Engineer: Which surface of the target does the binder cover?

Analyst: It covers a sheet face and an adjoining loop of the T9SS C-terminal target domain-containing protein from Ignavibacteria. Aromatic and aliphatic side chains lie there among charged ones. No binding measurements stand behind this discussion: structures and outcomes alike are computed.

Engineer: The target sequence is: MNSIFQWFEGGLAVDDENSFAVNDYKLSQNYPNPFNPVTVISYQVPVKGFITLKVYDIIGREVQTLVNEEKAAGKYEIHFDASSLSSGVYFYKILSENYSDIKKMVFLK

The starting design, an 89-residue minibinder, is: SNEEVEVTLKVTQKGKEFTFNLPVPKDMTQEDKEDVILDLFKQVFKANENLPEPEKLSKEEVQEMFLKALALLLKVFAKLEKEAKEKNQ

Structure prediction before any mutation:
């Protein structure tokens, strides 16, 4: 009986990566970067809410909307295909009611 | 030794004056330039986010403000690159 409790307590300690319960917003650096022509953009949402994720060129022109909807709490990955775009630097921006972040990615065709 | 200068950019959009302060390396790589432009982009969006709702800029006005500030920043980059080249000669 004692070893069963110890095993369960060990399992609870492993919940430090409880990304299952996602504790904060995050916009991750895309991978690969530089990329050609597809990259993965990852983000986290800690509570249900409306999310936008948009791509801009280096002169600030909006070139694509990747997310524009309500998302449940969780971790997400978006495949971004730049095959119709010019090689260059792009920015991607996440926006919610309580969080925003912007990162840089480099498309090398 | 990547010495920096503090750059102040001032632009007017929709009758309001906006000021952006950026640390800029004197001896810039292309990646340094891209990162400074990203910093400016972040500051422009933050400036609009901080406006009261009736004063919010449209996305077109935000892009226009960014382009004005970017044009000034590119002039700064050209000046600093010229100064760096003259030092190396």
């Amino acid at each position: 009986m004692n070893s069963i409790f110890q095993w369960f307590e060990g399992g609870l300690a492993v919940d430090d990566e409880n990304s299952f319960a996602v504790n904060d917003y995050k916009l991750s650096q895309n991978y690969p970067n530089p990329f050609n022509p597809v990259t993965v953009i990852s983000y986290q949402v800690p509570v249900k809410g409306f999310i936008t994720l948009k791509v801009y060129d280096i002169i600030g022109r909006e070139v694509q909307t990747l997310v524009n909807e309500e998302k449940a709490a969780g971790k997400y990955e978006i495949h971004f295909d730049a095959s119709s775009l010019s090689s260059g630097v792009y920015f991607y921006k996440i926006l919610s009611e309580n969080y925003s972040d912007i990162k840089k990615m480099v498309f090398l065709k | 030794s990547n010495e920096e200068v503090e750059v102040t950019l001032k632009v007017t959009q929709k009758g309001k004056e906006f000021t952006f302060n950026l640390p800029v390396p004197k001896d810039m790589t292309q990646e340094d330039k891209e990162d400074v432009i990203l910093d400016l982009f972040k500051q422009v969006f933050k400036a609009n986010e901080n406006l009261p709702e009736p004063e919010k800029l449209s996305k077109e006005e935000v892009q226009e403000m960014f382009l004005k500030a970017l044009a000034l920043l590119l002039k700064v980059f050209a000046k600093l690159e010229k100064e760096a080249k003259e030092k190396n000669q």

How do they meet?

Analyst: The binder's first helix lies across the strands, with I37, L38, F41 and F45 covering the target's Y56, F91 and I102, while E34 and D35 pair with target K104. Its second helix follows the target loop from I58 to E62. Each design is compared with the parent sequence, the highest ranked up to that point.

Engineer: Binder L70, on the second helix, rests against target I59. What does L70→F do?

Analyst: It brings a large predicted loss. Phenylalanine still touches I59, so the contacts offer no explanation, though a rigid ring may fit poorly here.

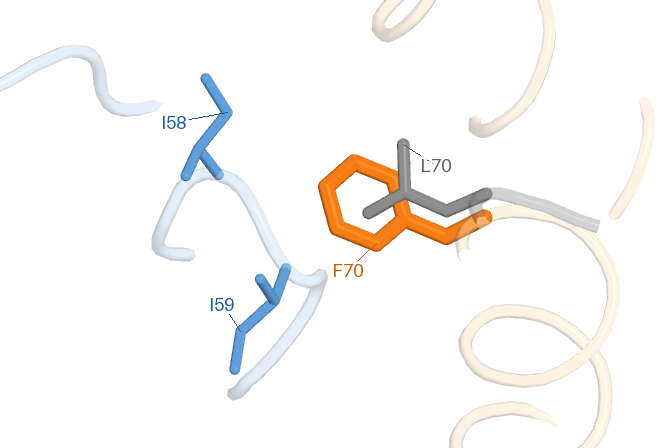
L70→F beside target I58 and I59, with the old side chain gray, the new one orange and target residues blue. Here and below, any dashes link polar atoms that lie close in one sampled model; a bond that most other predictions lack is treated as absent in the text.

Engineer: And E31→W, where the first helix only grazes target K104?

Analyst: Predicted binding is essentially unchanged, and the parent sequence stays. Tryptophan finds no lasting partner, and binder D32 replaces E34 in pairing with K104. The position seems too peripheral to matter much.

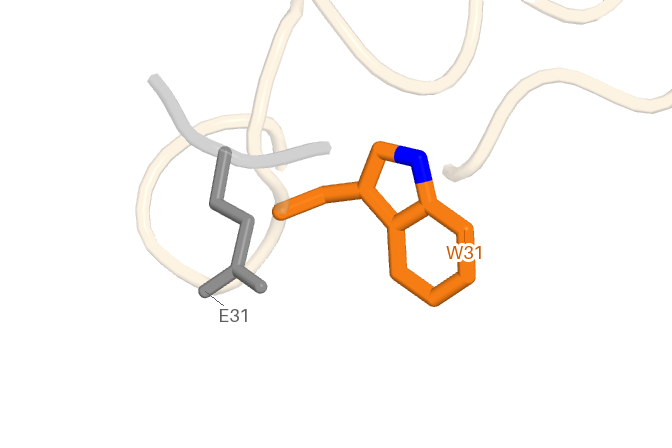
E31→W with the old binder laid onto the new pose, and no target residue near enough to draw.

Engineer: Binder F66 lies against target I59 and G60. What about F66→Y?

Analyst: That is a predicted gain, and this design becomes the parent sequence. Tyrosine keeps those contacts, reaches target I58 and hydrogen bonds to its backbone. Binder Q63 also bonds to the I59 backbone, while L70 slips off I59. The added hydroxyl probably satisfies an exposed backbone group without giving up the ring's packing.

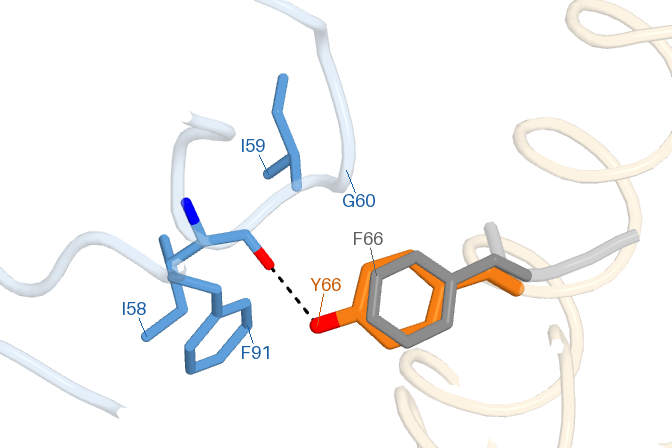
F66→Y with target I58, I59, G60 and F91.

Engineer: Next is F45→Y/L67→M. Binder F45 touches target Y56 and K93, and L67 touches I59.

Analyst: The design ranks lower. Y45 keeps Y56 but loses K93, which pairs with binder E49 instead, and M67 only brushes I59. Looser packing at either site could be responsible.

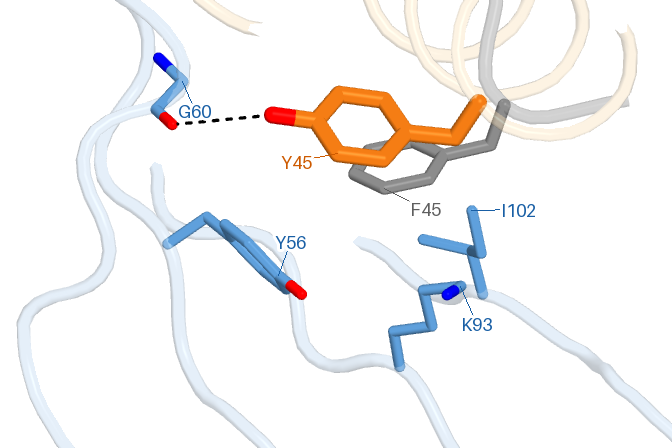
F45→Y with target Y56, G60, K93 and I102.

Engineer: Binder E34 touches target V89 and forms a salt bridge with K104. How does E34→Q fare?

Analyst: Predicted binding is reduced. Glutamine keeps both neighbors and hydrogen bonds to K104, which binder L38 now touches too. Since the shape hardly changes, the missing negative charge is the likely cause.

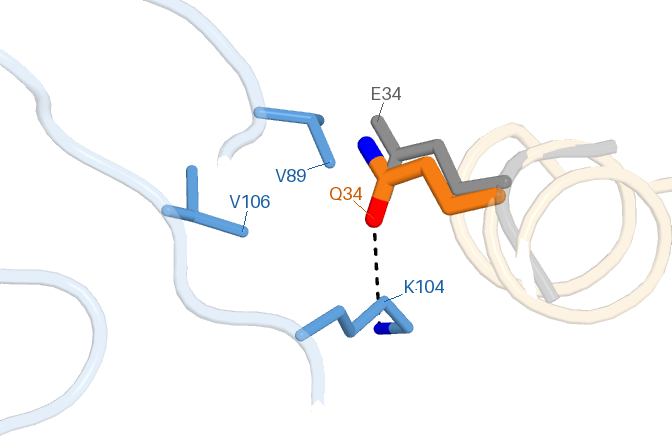
E34→Q with target V89, K104 and V106.

Engineer: What about K42→Y? That binder lysine leans on target I102.

Analyst: It gives a predicted loss. Tyrosine touches both I102 and D101, and binder L38 reaches target K103, yet the extra contact does not pay. Lysine's positive charge may be useful near the acidic D101, even without a salt bridge.

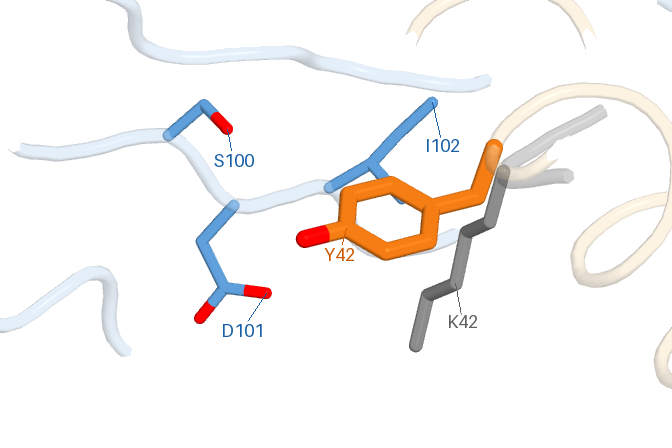
K42→Y with target S100, D101 and I102.

Engineer: Then K42→E/L70→A, changing that same lysine and a leucine that now just skims target I58?

Analyst: This ranks far lower. E42 still meets I102 but puts a negative charge beside target D101, and A70 has no stable contact. Repulsion is plausible, though the smaller residue at 70 may share the blame.

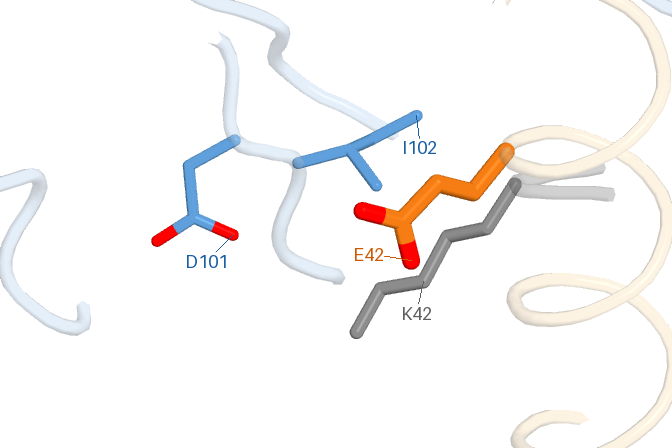
K42→E with target D101 and I102.

Engineer: Binder Q63 bonds to the target's I59 backbone and lies along G60 and R61. What happens with Q63→G?

Analyst: Predicted binding is sharply reduced. Glycine holds none of those contacts, and the return of binder L70 to I59 does not compensate. Losing the side chain probably loosens the hold on the loop, and glycine may also destabilize the helix.

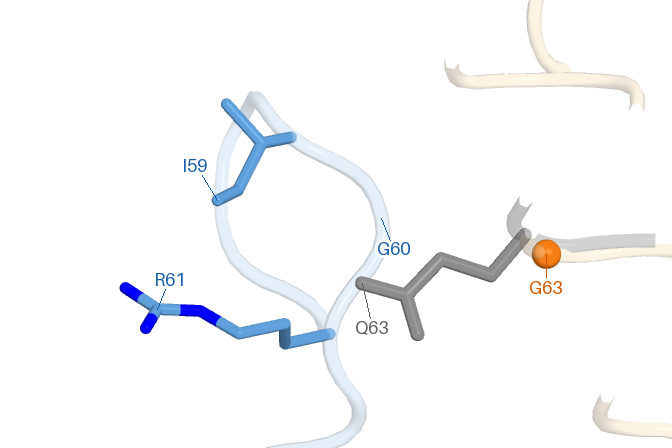
Q63→G with target I59, G60 and R61.

Engineer: How about K42→L, putting leucine where the lysine meets target I102?

Analyst: The predicted loss is large. Leucine keeps I102 and binder L38 gains K103, but on the other helix Q63 loses target R61 and Y66 loses its packing against I58. Every replacement tried at 42 removes the positive charge, which suggests that hydrophobic contact alone is insufficient.

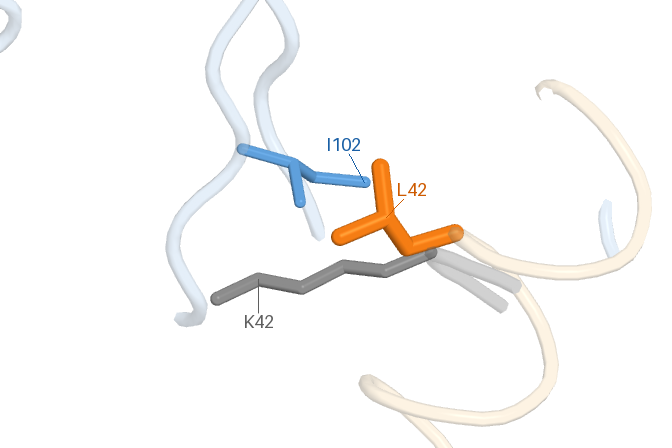
K42→L with target I102.

Engineer: In K59→N/L67→F, binder K59 starts out paired with target E62, and L67 against target I59. What follows?

Analyst: The design ranks much lower. N59 loses hold of the target, F67 hardly reaches I59, and binder Q63 loses its backbone bond, although L70 regains I59. The lost salt bridge and a poorly fitting ring are both candidates.

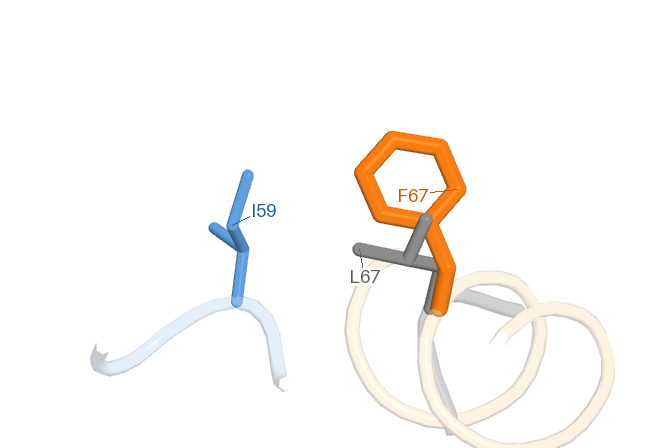
L67→F with target I59.

Engineer: And K59→R/L67→Y, at those same contacts with target E62 and I59?

Analyst: Predicted binding is greatly reduced. R59 touches E62 without a salt bridge, and Y67 leaves I59, which binder L70 again picks up. Each replacement at 67 has weakened that contact, hinting that leucine fits best, but none is tested alone.

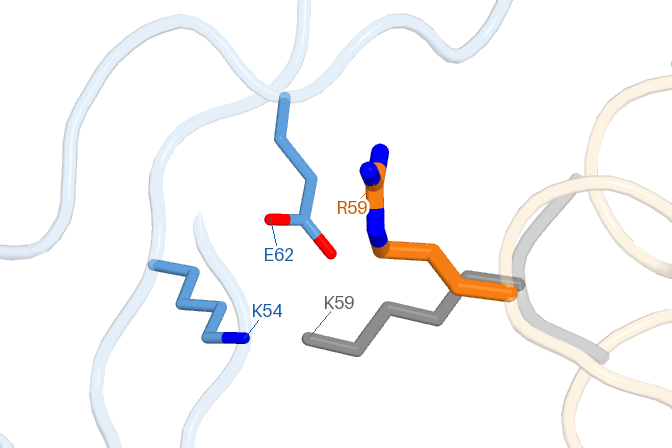
K59→R with target K54 and E62.

Engineer: What of F45→H/Q63→R? Binder F45 sits against target Y56 and K93, and Q63 against the loop from I59 to R61.

Analyst: Predicted binding is improved, making this the parent sequence. H45 keeps both neighbors, adds I102 and hydrogen bonds to K93. Binder E49 pairs with K93, and both it and binder K46 bond to target S100. R63 preserves the backbone bond and loop packing despite the like charge of target R61. The polar network around K93 may explain the gain, but neither mutation can be credited separately.

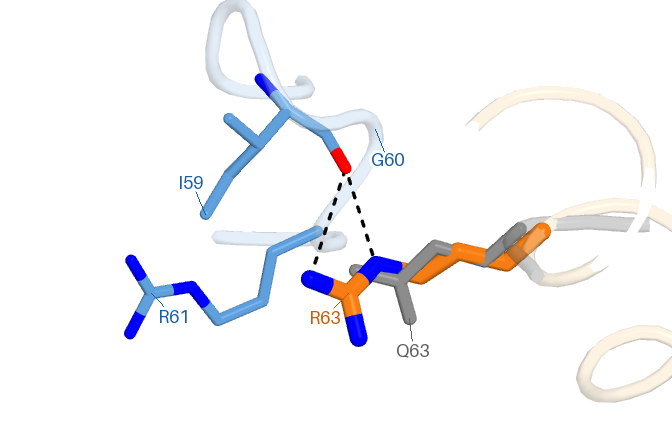
Q63→R with target I59, G60 and R61.

Engineer: Next, L38→K/L70→Y. Binder L38 sits among target F91, I102 and K103, while L70 is marginally in touch with I58.

Analyst: It ranks far lower, and the complex is too uncertain to read contacts from. Lysine would bring charge into a hydrophobic patch near target lysines, but a ring at 70 has already proved costly in the predictions, so either could be at fault.

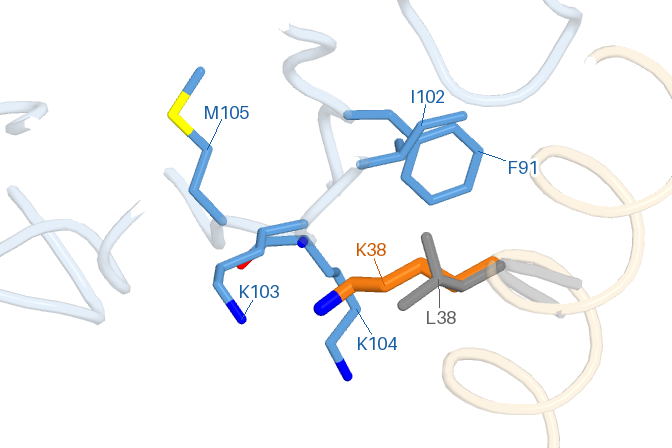
L38→K laid onto the earlier design's pose, with target F91, I102, K103, K104 and M105.

Engineer: What about E34→I/L38→M, at the salt bridge to target K104 and that same patch around F91?

Analyst: The result is a predicted loss. I34 retains only V89, and binder E31 takes up pairing with K104. M38 keeps leucine's neighbors and adds K104, while binder H45 loses its K93 bond and I102 contact. This fits a need for acid at 34, although methionine's part is unresolved.

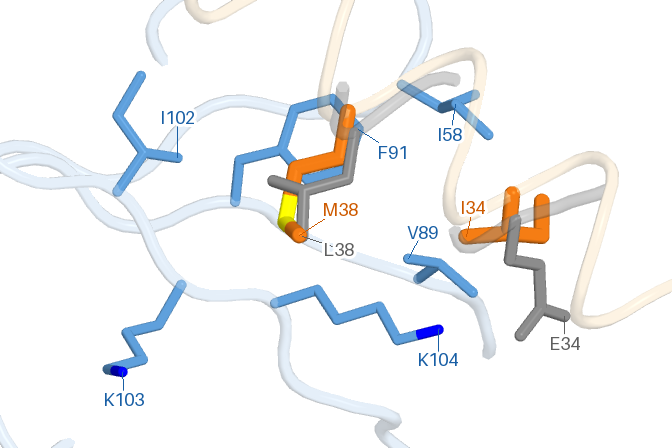
E34→I/L38→M with target I58, V89, F91, I102, K103 and K104.

Engineer: And E34→K/E49→Y? These binder glutamates pair with target K104 and K93 respectively, and E49 also bonds to S100.

Analyst: Predicted binding is heavily reduced, with no reliable placement of the binder. Both acids are gone and K34 would face another lysine, so lost charge complementarity is a reasonable inference, though the shares are unknown.

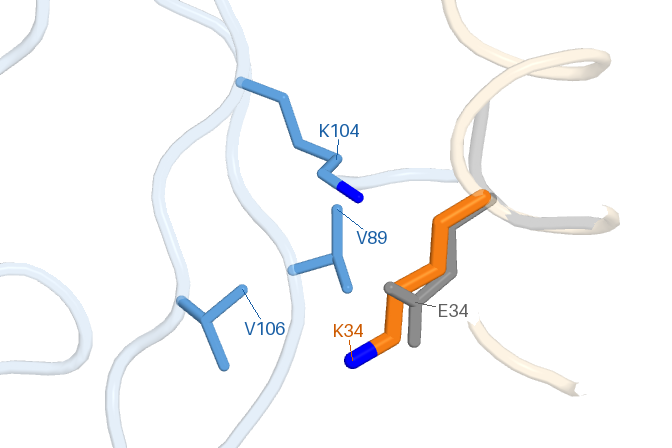
E34→K laid onto the earlier design's pose, with target V89, K104 and V106.

Engineer: Binder R63 bonds to the target's I59 backbone and lies along G60, close to the positive R61. What does R63→E do?

Analyst: It produces a large predicted loss. Glutamate gives up the bond and the packing and sits near the negative target E62. Smaller shifts occur elsewhere, including loss of binder K46's bond to S100. Glutamine and arginine can both donate a hydrogen bond to a backbone carbonyl, whereas glutamate and glycine have no side chain that can, which may matter more than complementing R61.

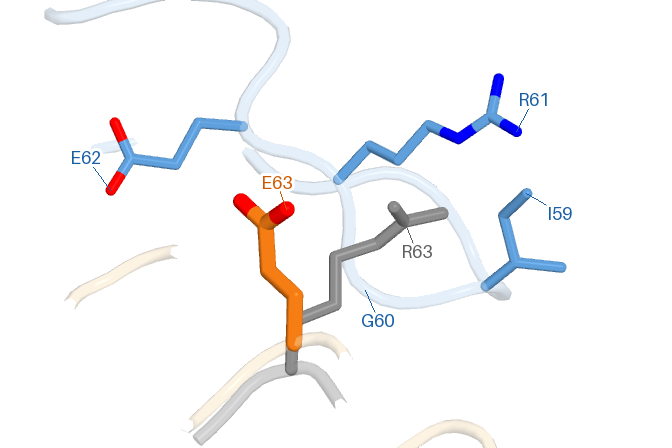
R63→E with target I59, G60, R61 and E62.

Engineer: Which design ranks highest overall?

Analyst: The one carrying F45→H/Q63→R/F66→Y. It ranks far higher than the start, and its predicted interface is confident.

Its sequence is: SNEEVEVTLKVTQKGKEFTFNLPVPKDMTQEDKEDVILDLFKQVHKANENLPEPEKLSKEEVREMYLKALALLLKVFAKLEKEAKEKNQ

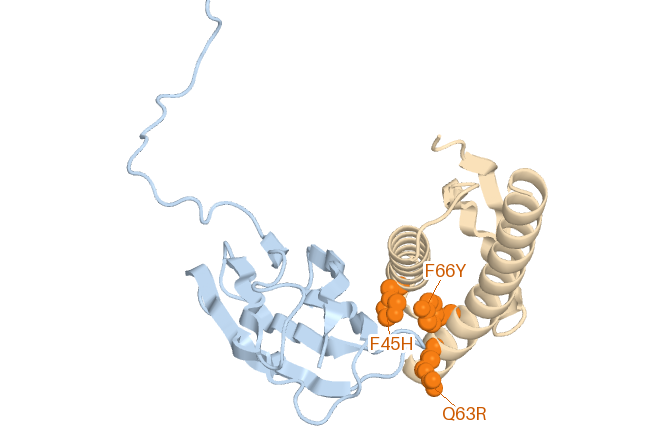
The final complex, with the target pale blue, the binder pale orange and side chains that differ from the start as orange spheres.

Engineer: So what does this target want from a binder?

Analyst: On the strands, the predictions favor hydrophobic cover of target Y56, F91 and I102, supplied by binder I37, L38 and F41, although 37 and 41 are never varied. Around that core they favor an acid at 34 facing target K104 and lysine at 42 near D101. The top design also has H45 and E49 engaging target K93.

At the loop, they favor hydrogen bonds to the target backbone, from tyrosine at 66 and arginine or glutamine at 63. Lysine at 59, facing target E62, and leucines at 67 and 70 are best retained, though the evidence for 59 and 67 comes from paired mutations. The predictions argue against neutralizing 34 or 42, placing acids near target D101 or E62, glycine at 63, and aromatic rings at 67 or 70.